Designing a minibinder against an AsnC family transcriptional regulator

The starting design is a 74-residue minibinder that lays its first two helices against an AsnC family transcriptional regulator from Bacteroidota.

Target sequence: MVNFPTTNNKAVQVIKPLDDIDRRILSLLQKDAEMTDKEIGDKLSRSITAIRSRIKRLKEEGYIHRYTVLLDPAKIGRGLLAYTQITLSKHSQKGLTDFQQQVVLLPEVTECYHMNGTYDFLLRIAIRDMEEYNKVLMAKLSRLKNVRTMHTFFVMSELKYETAFELS

Starting binder sequence: HPFTEEDEKDMAFALRVNKPNIDGMKDYIQRVGLDNMTDEEREKALKIFAYLVRIFPEDTAEYERLVAEYRARQ

Backbone model:
Amino acid sequence: MVNFPTTNNKAVQVIKPLDDIDRRILSLLQKDAEMTDKEIGDKLSRSITAIRSRIKRLKEEGYIHRYTVLLDPAKIGRGLLAYTQITLSKHSQKGLTDFQQQVVLLPEVTECYHMNGTYDFLLRIAIRDMEEYNKVLMAKLSRLKNVRTMHTFFVMSELKYETAFELS
Amino acid sequence: HPFTEEDEKDMAFALRVNKPNIDGMKDYIQRVGLDNMTDEEREKALKIFAYLVRIFPEDTAEYERLVAEYRARQ
Repeated sequence: MVNFPTTNNKAVQVIKPLDDIDRRILSLLQKDAEMTDKEIGDKLSRSITAIRSRIKRLKEEGYIHRYTVLLDPAKIGRGLLAYTQITLSKHSQKGLTDFQQQVVLLPEVTECYHMNGTYDFLLRIAIRDMEEYNKVLMAKLSRLKNVRTMHTFFVMSELKYETAFELS
Repeated sequence: HPFTEEDEKDMAFALRVNKPNIDGMKDYIQRVGLDNMTDEEREKALKIFAYLVRIFPEDTAEYERLVAEYRARQ
């Protein structure tokens, strides 16, 4: 028996903590990734070279996963957001894998989570309108393997969507 | 040429999934009330409901009644 976690296991790897300058760099970049090393340095009273070196390390250590942009879904014709709860028929490793391999390939599915609750997967689906939703339902979702039930909730309003983490 | 057996299965699947969708929309509108929604929420809910009654035409009268009653109060 290998690698079951315990609450008393001191083998939890000590992750090198972010220092104060690292946290401030990450906070600035999460708000505006177009800030230059000079602009960050000016705000933090650090040289361009010090900032550049820190950012390079933050990328290498995986604190900065990647840079991307957020789009307004309505302006790009994906303003109908839906969350779909899926229950599978079979919960074997193969049954889970068959479903997962299919669903992650669907471009209309922007998020997919394996859940520990009363349903097995939660999907976020972004489409233009109900016509497109039903087309995707008939052409793509109907063909996912191992699906027993599917229950969809449409987003009426988006009250908060925040990707930035508060760092202290 | 025309519909295949697979097309018929896809359509039947869509009907099964959309039945709880229209029931859920009716329940949502009943619980919240059109007057208590923002303009954006109301427009989205009614557009979705309008599409779903095309699939389930037995609910058309309810859609029309809700819209008419809301308009009469404006």

All structures and outcomes here are computed predictions, and none has been verified by experiment.

Along the binder's first helix, D10 pairs with target R143, while M11, F13, A14 and V17 cover a hydrophobic patch around target L137, M138 and M150. Further on, binder M25 and Y28 rest against target M156. From the second helix, I48, Y51 and L52 gather around target M130, with E41 hydrogen bonding to target S157 and R54 forming a salt bridge with target E131. Mutations always refer to the binder.

1. Is P20E+I48Y favourable or unfavourable for binding? It is predicted to be favourable, and both mutations are carried forward. In the first helix, P20 only grazes target H151, whereas glutamate lies against it and forms a hydrogen bond. In the second, tyrosine keeps isoleucine's contacts with target M130 and F154 and also reaches L80. Either gain could outweigh the contacts lost elsewhere, including binder D10's hydrogen bond to target S142.

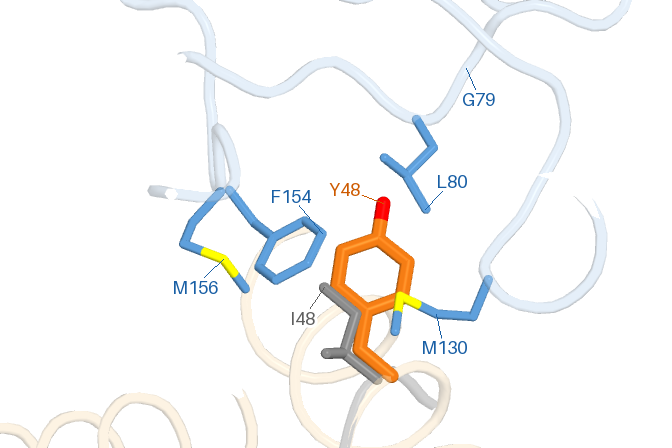
Close-up of I48Y, with the old side chain gray, the new one orange and target residues, including L80, M130 and F154, blue. The close-ups each come from a single predicted structure, whose polar contacts are dashed; the text goes by what most predictions agree on, which may be fewer bonds.

2. Should the V17Q+L52V variant bind worse than the best design so far? Yes, it is expected to bind far worse. Glutamine still touches target L137 and M150, but brings a polar amide to a hydrophobic patch. The shorter valine at 52 loses target M130, and binder N21 loses its hydrogen bond to target Y133. Either mutation could be responsible.

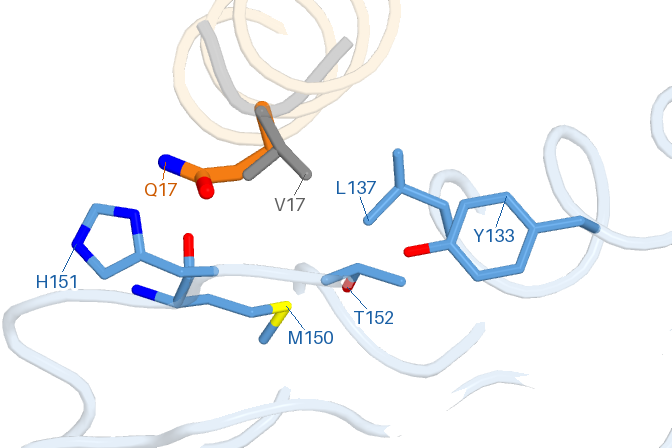
Close-up of V17Q with target Y133, L137 and M150.

3. Does D7E+E41D+Y51R reduce the binder's affinity for the target? Yes, it sharply reduces predicted affinity. Beforehand, D7 just brushes target R143, E41 hydrogen bonds to target S157, and Y51 lies across target M130, E131 and N134. The variant cannot be placed reliably on the target, so there are no new contacts to explain the result.

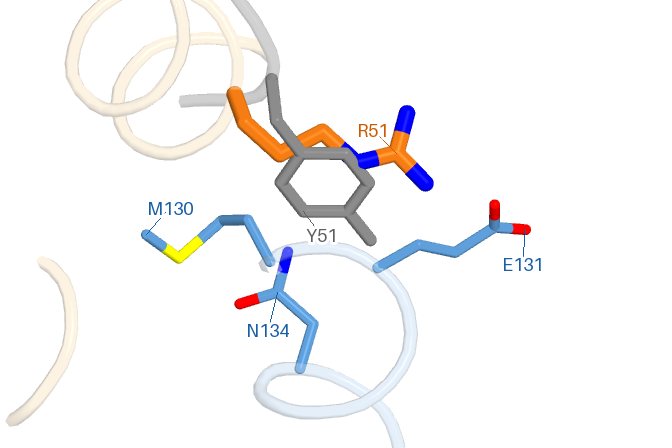
Close-up of Y51R with target M130, E131 and N134.

4. Is Y51L alone favourable or unfavourable for binding? It is predicted to be strongly unfavourable. Leucine keeps the contact with target M130 but gives up those with E131 and N134, including tyrosine's hydrogen bond to the latter. Losing that coverage probably hurts in this setting, despite new polar contacts from binder K44 and R54.

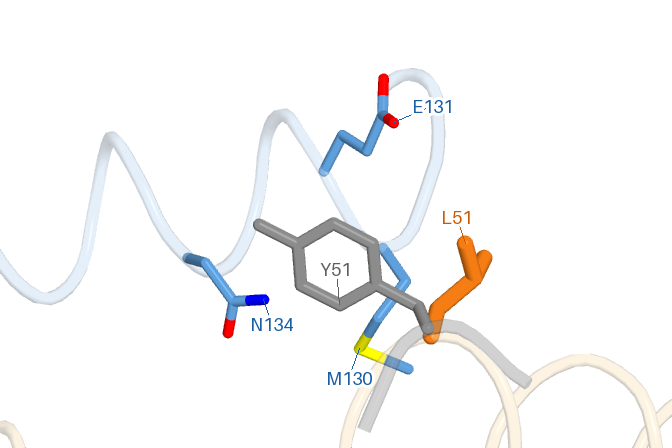
Close-up of Y51L with target M130, E131 and N134.

5. Should we expect the D10H variant to bind worse than the best design so far? No, it is predicted to bind better, and H10 is carried forward. By now, the aspartate in the first helix merely rests against target S142. Histidine hydrogen bonds to that residue's backbone and also lies against target R143, while binder K44 gains a hydrogen bond to the backbone of target V155. The ring seems to fit this end of the target helix more closely.

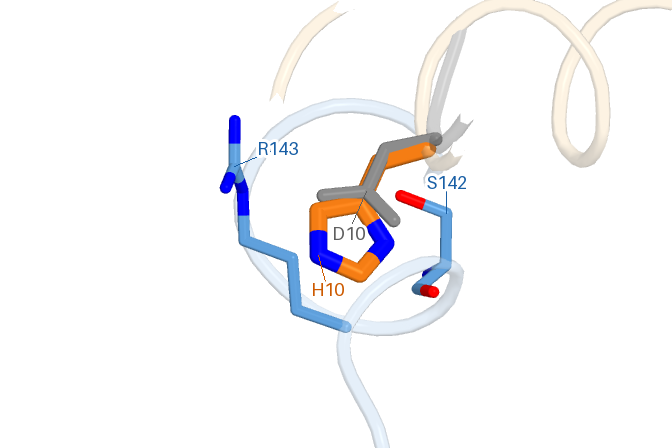
Close-up of D10H with target S142 and R143.

6. Does N18M+Y51V+L52M reduce affinity? No, it raises predicted affinity, and all three mutations are kept. M18 trades asparagine's hydrogen bond to target N134 for packing against it. V51 lets go of target N134 but, unlike the earlier leucine, touches both M130 and E131. M52 keeps target M130 and adds F154. Elsewhere, binder Y48 reaches target M156 and binder R54 pairs with target E131. Better packing may make up for several lost hydrogen bonds, though no single mutation can take the credit.

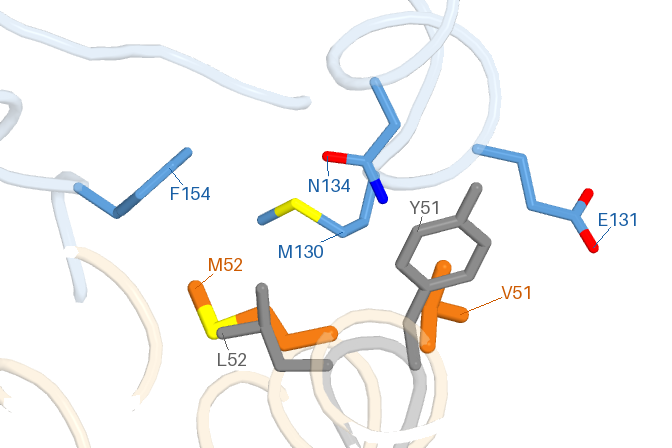
Close-up of Y51V+L52M with target M130, E131, N134 and F154.

7. Is D59Y favourable or unfavourable for binding? The prediction is unfavourable. Position 59 lies in the binder's third helix, where neither aspartate nor tyrosine makes lasting contact with the target. Binder Y48 slips off target M156, but the contacts offer no direct explanation.

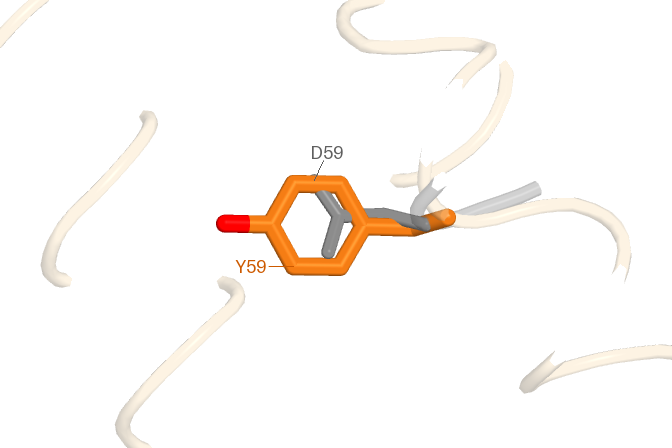
Close-up of D59Y, with no target residue near enough to draw.

8. Should the F13L+Y28M+V51R variant bind worse than the best design so far? Yes, it is expected to bind worse. Leucine at 13 keeps target S142 and V147 but loses M150, which the aromatic ring reaches. M28 rests on target M156 as tyrosine does. R51 stays on target M130 and forms a salt bridge with target E131, so an added charge pair does not guarantee a better design. Reduced packing at 13 is one possible cause.

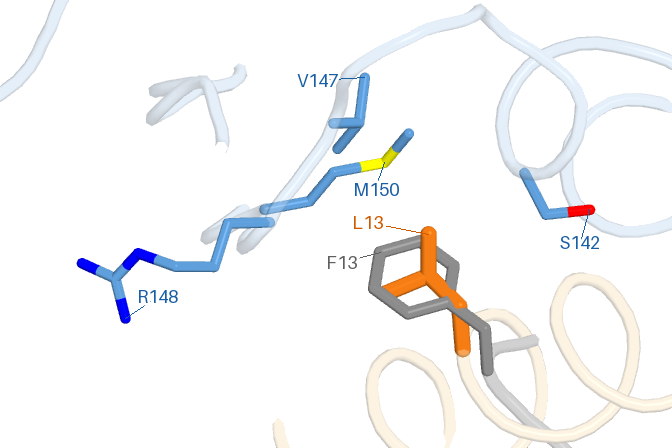
Close-up of F13L with target S142, V147 and M150.

9. Does A14G+E20L+Y48F reduce affinity? Yes, modelled affinity falls steeply. Glycine gives up alanine's packing against target M138 and may also loosen the first helix. Position 20 makes only glancing contact before and after. Without tyrosine's hydroxyl, F48 retains target M130 and F154 but loses L80 and M156, and binder M52 also parts from target F154. The cost may be spread over both helices.

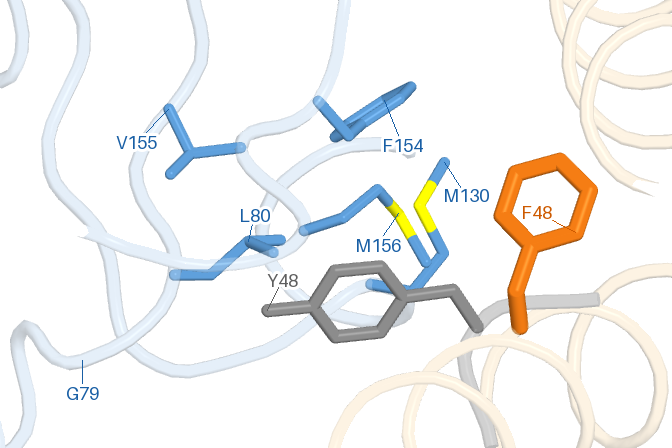
Close-up of Y48F with target L80, M130, F154 and M156.

10. Is D7S+A45K+Y48F favourable or unfavourable for binding? It is computed to be very unfavourable. Serine removes the charge behind D7's salt bridge with target R143, lysine adds bulk and charge where A45 skims target M156, and position 48 again loses its hydroxyl. The model finds no dependable arrangement for the complex, so these remain possible causes only.

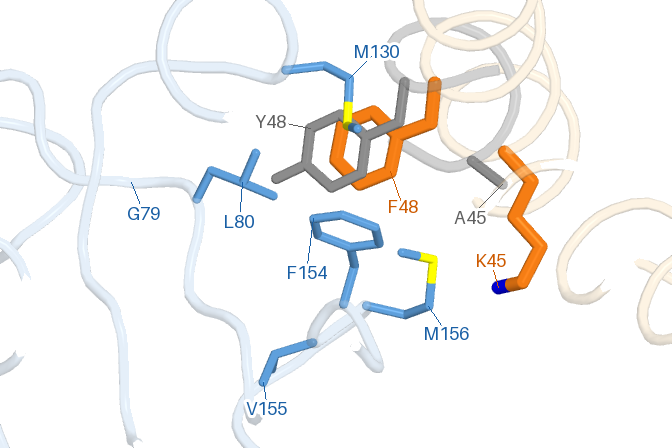
Close-up of A45K+Y48F with target L80, M130, F154 and M156.

11. Should the P2E+M11Y variant bind worse than the best design so far? No, it is predicted to bind about the same, and neither mutation is kept. Position 2 sits in a loop and has no stable target contact with either residue. Tyrosine at 11 leans on target M138 just as methionine does, which suggests some freedom in side chain shape there.

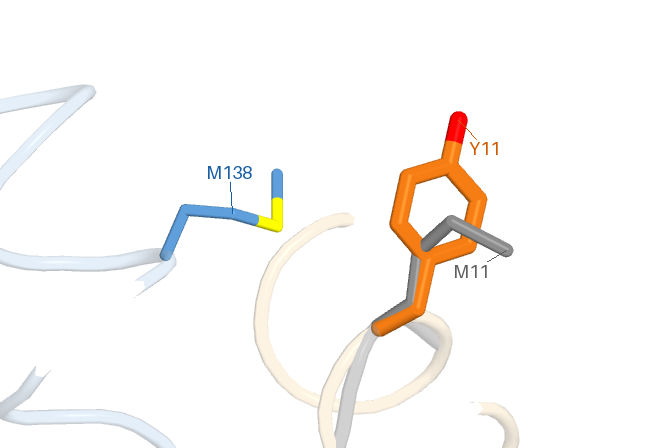
Close-up of M11Y with target M138.

12. Does M11T+V17L+E41Y reduce affinity? Yes, it lowers predicted affinity. T11 still meets target M138, and L17 still meets target L137 and M150. Y41 touches target S157 but loses glutamate's hydrogen bond to it, along with the contact to target M156. Binder F13 and Y48 also lose target M150 and M156, respectively. Both the missing hydrogen bond and crowding by larger side chains may contribute.

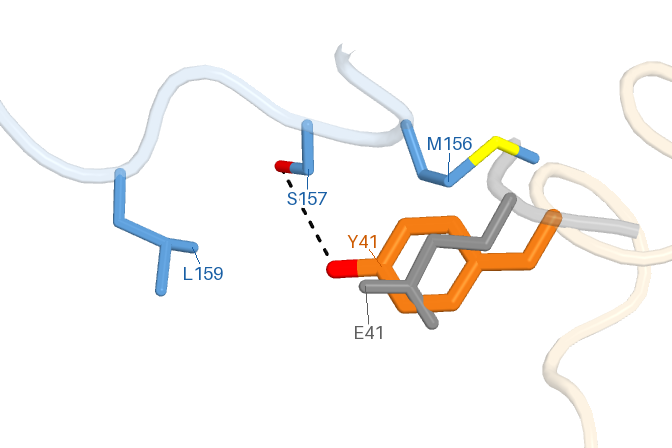
Close-up of E41Y with target M156, S157 and L159.

13. Is F13Q+V17M+Y48L favourable or unfavourable for binding? It is predicted to be unfavourable. Where F13 covers target S142, V147 and M150, glutamine scarcely reaches S142. L48 holds target L80 and M130 but loses F154 and M156. M17 adds target S142 to valine's contacts, apparently too little to offset the removal of two aromatic rings.

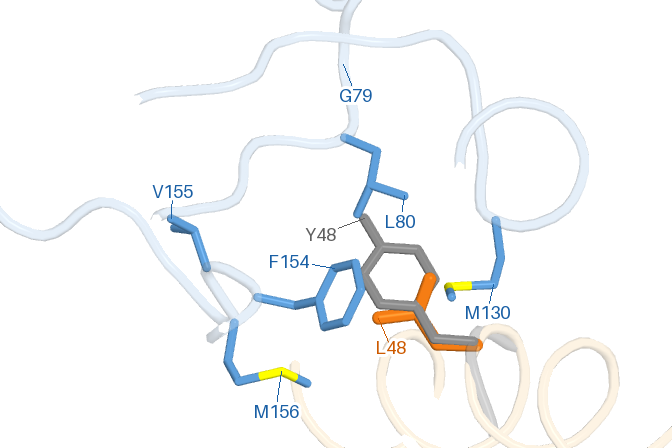
Close-up of Y48L with target L80, M130, F154 and M156.

14. Should the M18F variant bind worse than the best design so far? Yes, it is modelled as binding worse. Methionine rests against target N134, and phenylalanine extends that contact to L137 and M138, so the contacts alone do not explain the decline. Perhaps a rigid ring fits this space less comfortably than a flexible chain.

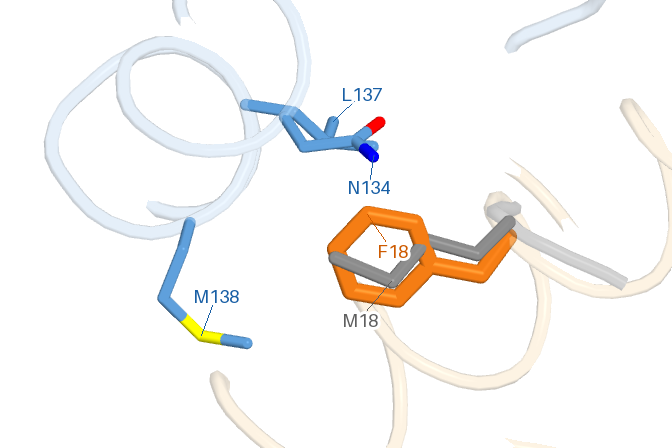
Close-up of M18F with target N134, L137 and M138.

15. Does P2E+K9E reduce affinity? No, it leaves predicted affinity about as it is, and the best design so far stands. Neither loop position 2 nor position 9 in the first helix keeps contact with the target, before or after. That is probably why the added negative charge matters little.

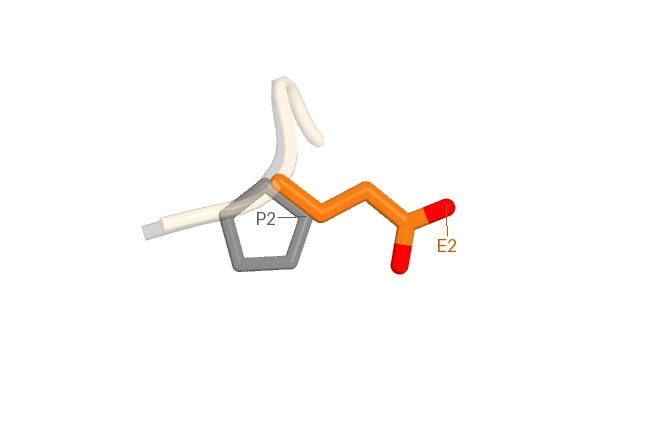
Close-up of P2E, with no target residue near enough to draw.

The best design overall carries D10H+N18M+P20E+I48Y+Y51V+L52M, from rounds 1, 5 and 6. It is predicted to bind far better than the starting design, and its interface is modelled with confidence.

Final binder sequence: HPFTEEDEKHMAFALRVMKENIDGMKDYIQRVGLDNMTDEEREKALKYFAVMVRIFPEDTAEYERLVAEYRARQ

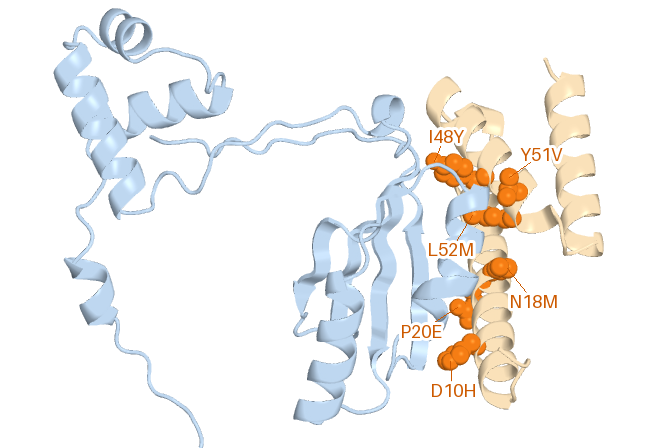
The whole final complex, with the target pale blue, the binder pale orange and the side chains that differ from the start shown as orange spheres.

What does this target want from a binder? Along the first helix, the predictions favour hydrophobic cover for target L137, M138 and M150, supplied by aromatic F13, small A14, compact V17 and either methionine or tyrosine at 11. They favour histidine at 10 against target S142 and R143, the one gain traced to a single mutation, and flexible methionine over phenylalanine at 18.

Along the second helix, they favour tyrosine at 48, spanning target L80, M130, F154 and M156, with V51 and M52 together beside target M130. Binder M25 and Y28 add cover for target M156. Polar contacts border this core: binder D7 with target R143, binder E41 with target S157, and binder R54 with target E131.

The predictions disfavour Y51L, M18F and D59Y, each tried alone. With less certainty, because the mutations come in groups, they also argue against replacing F13, Y48 or the acids at 7 and 41, and against glycine at 14, glutamine at 17, arginine at 51 or valine at 52.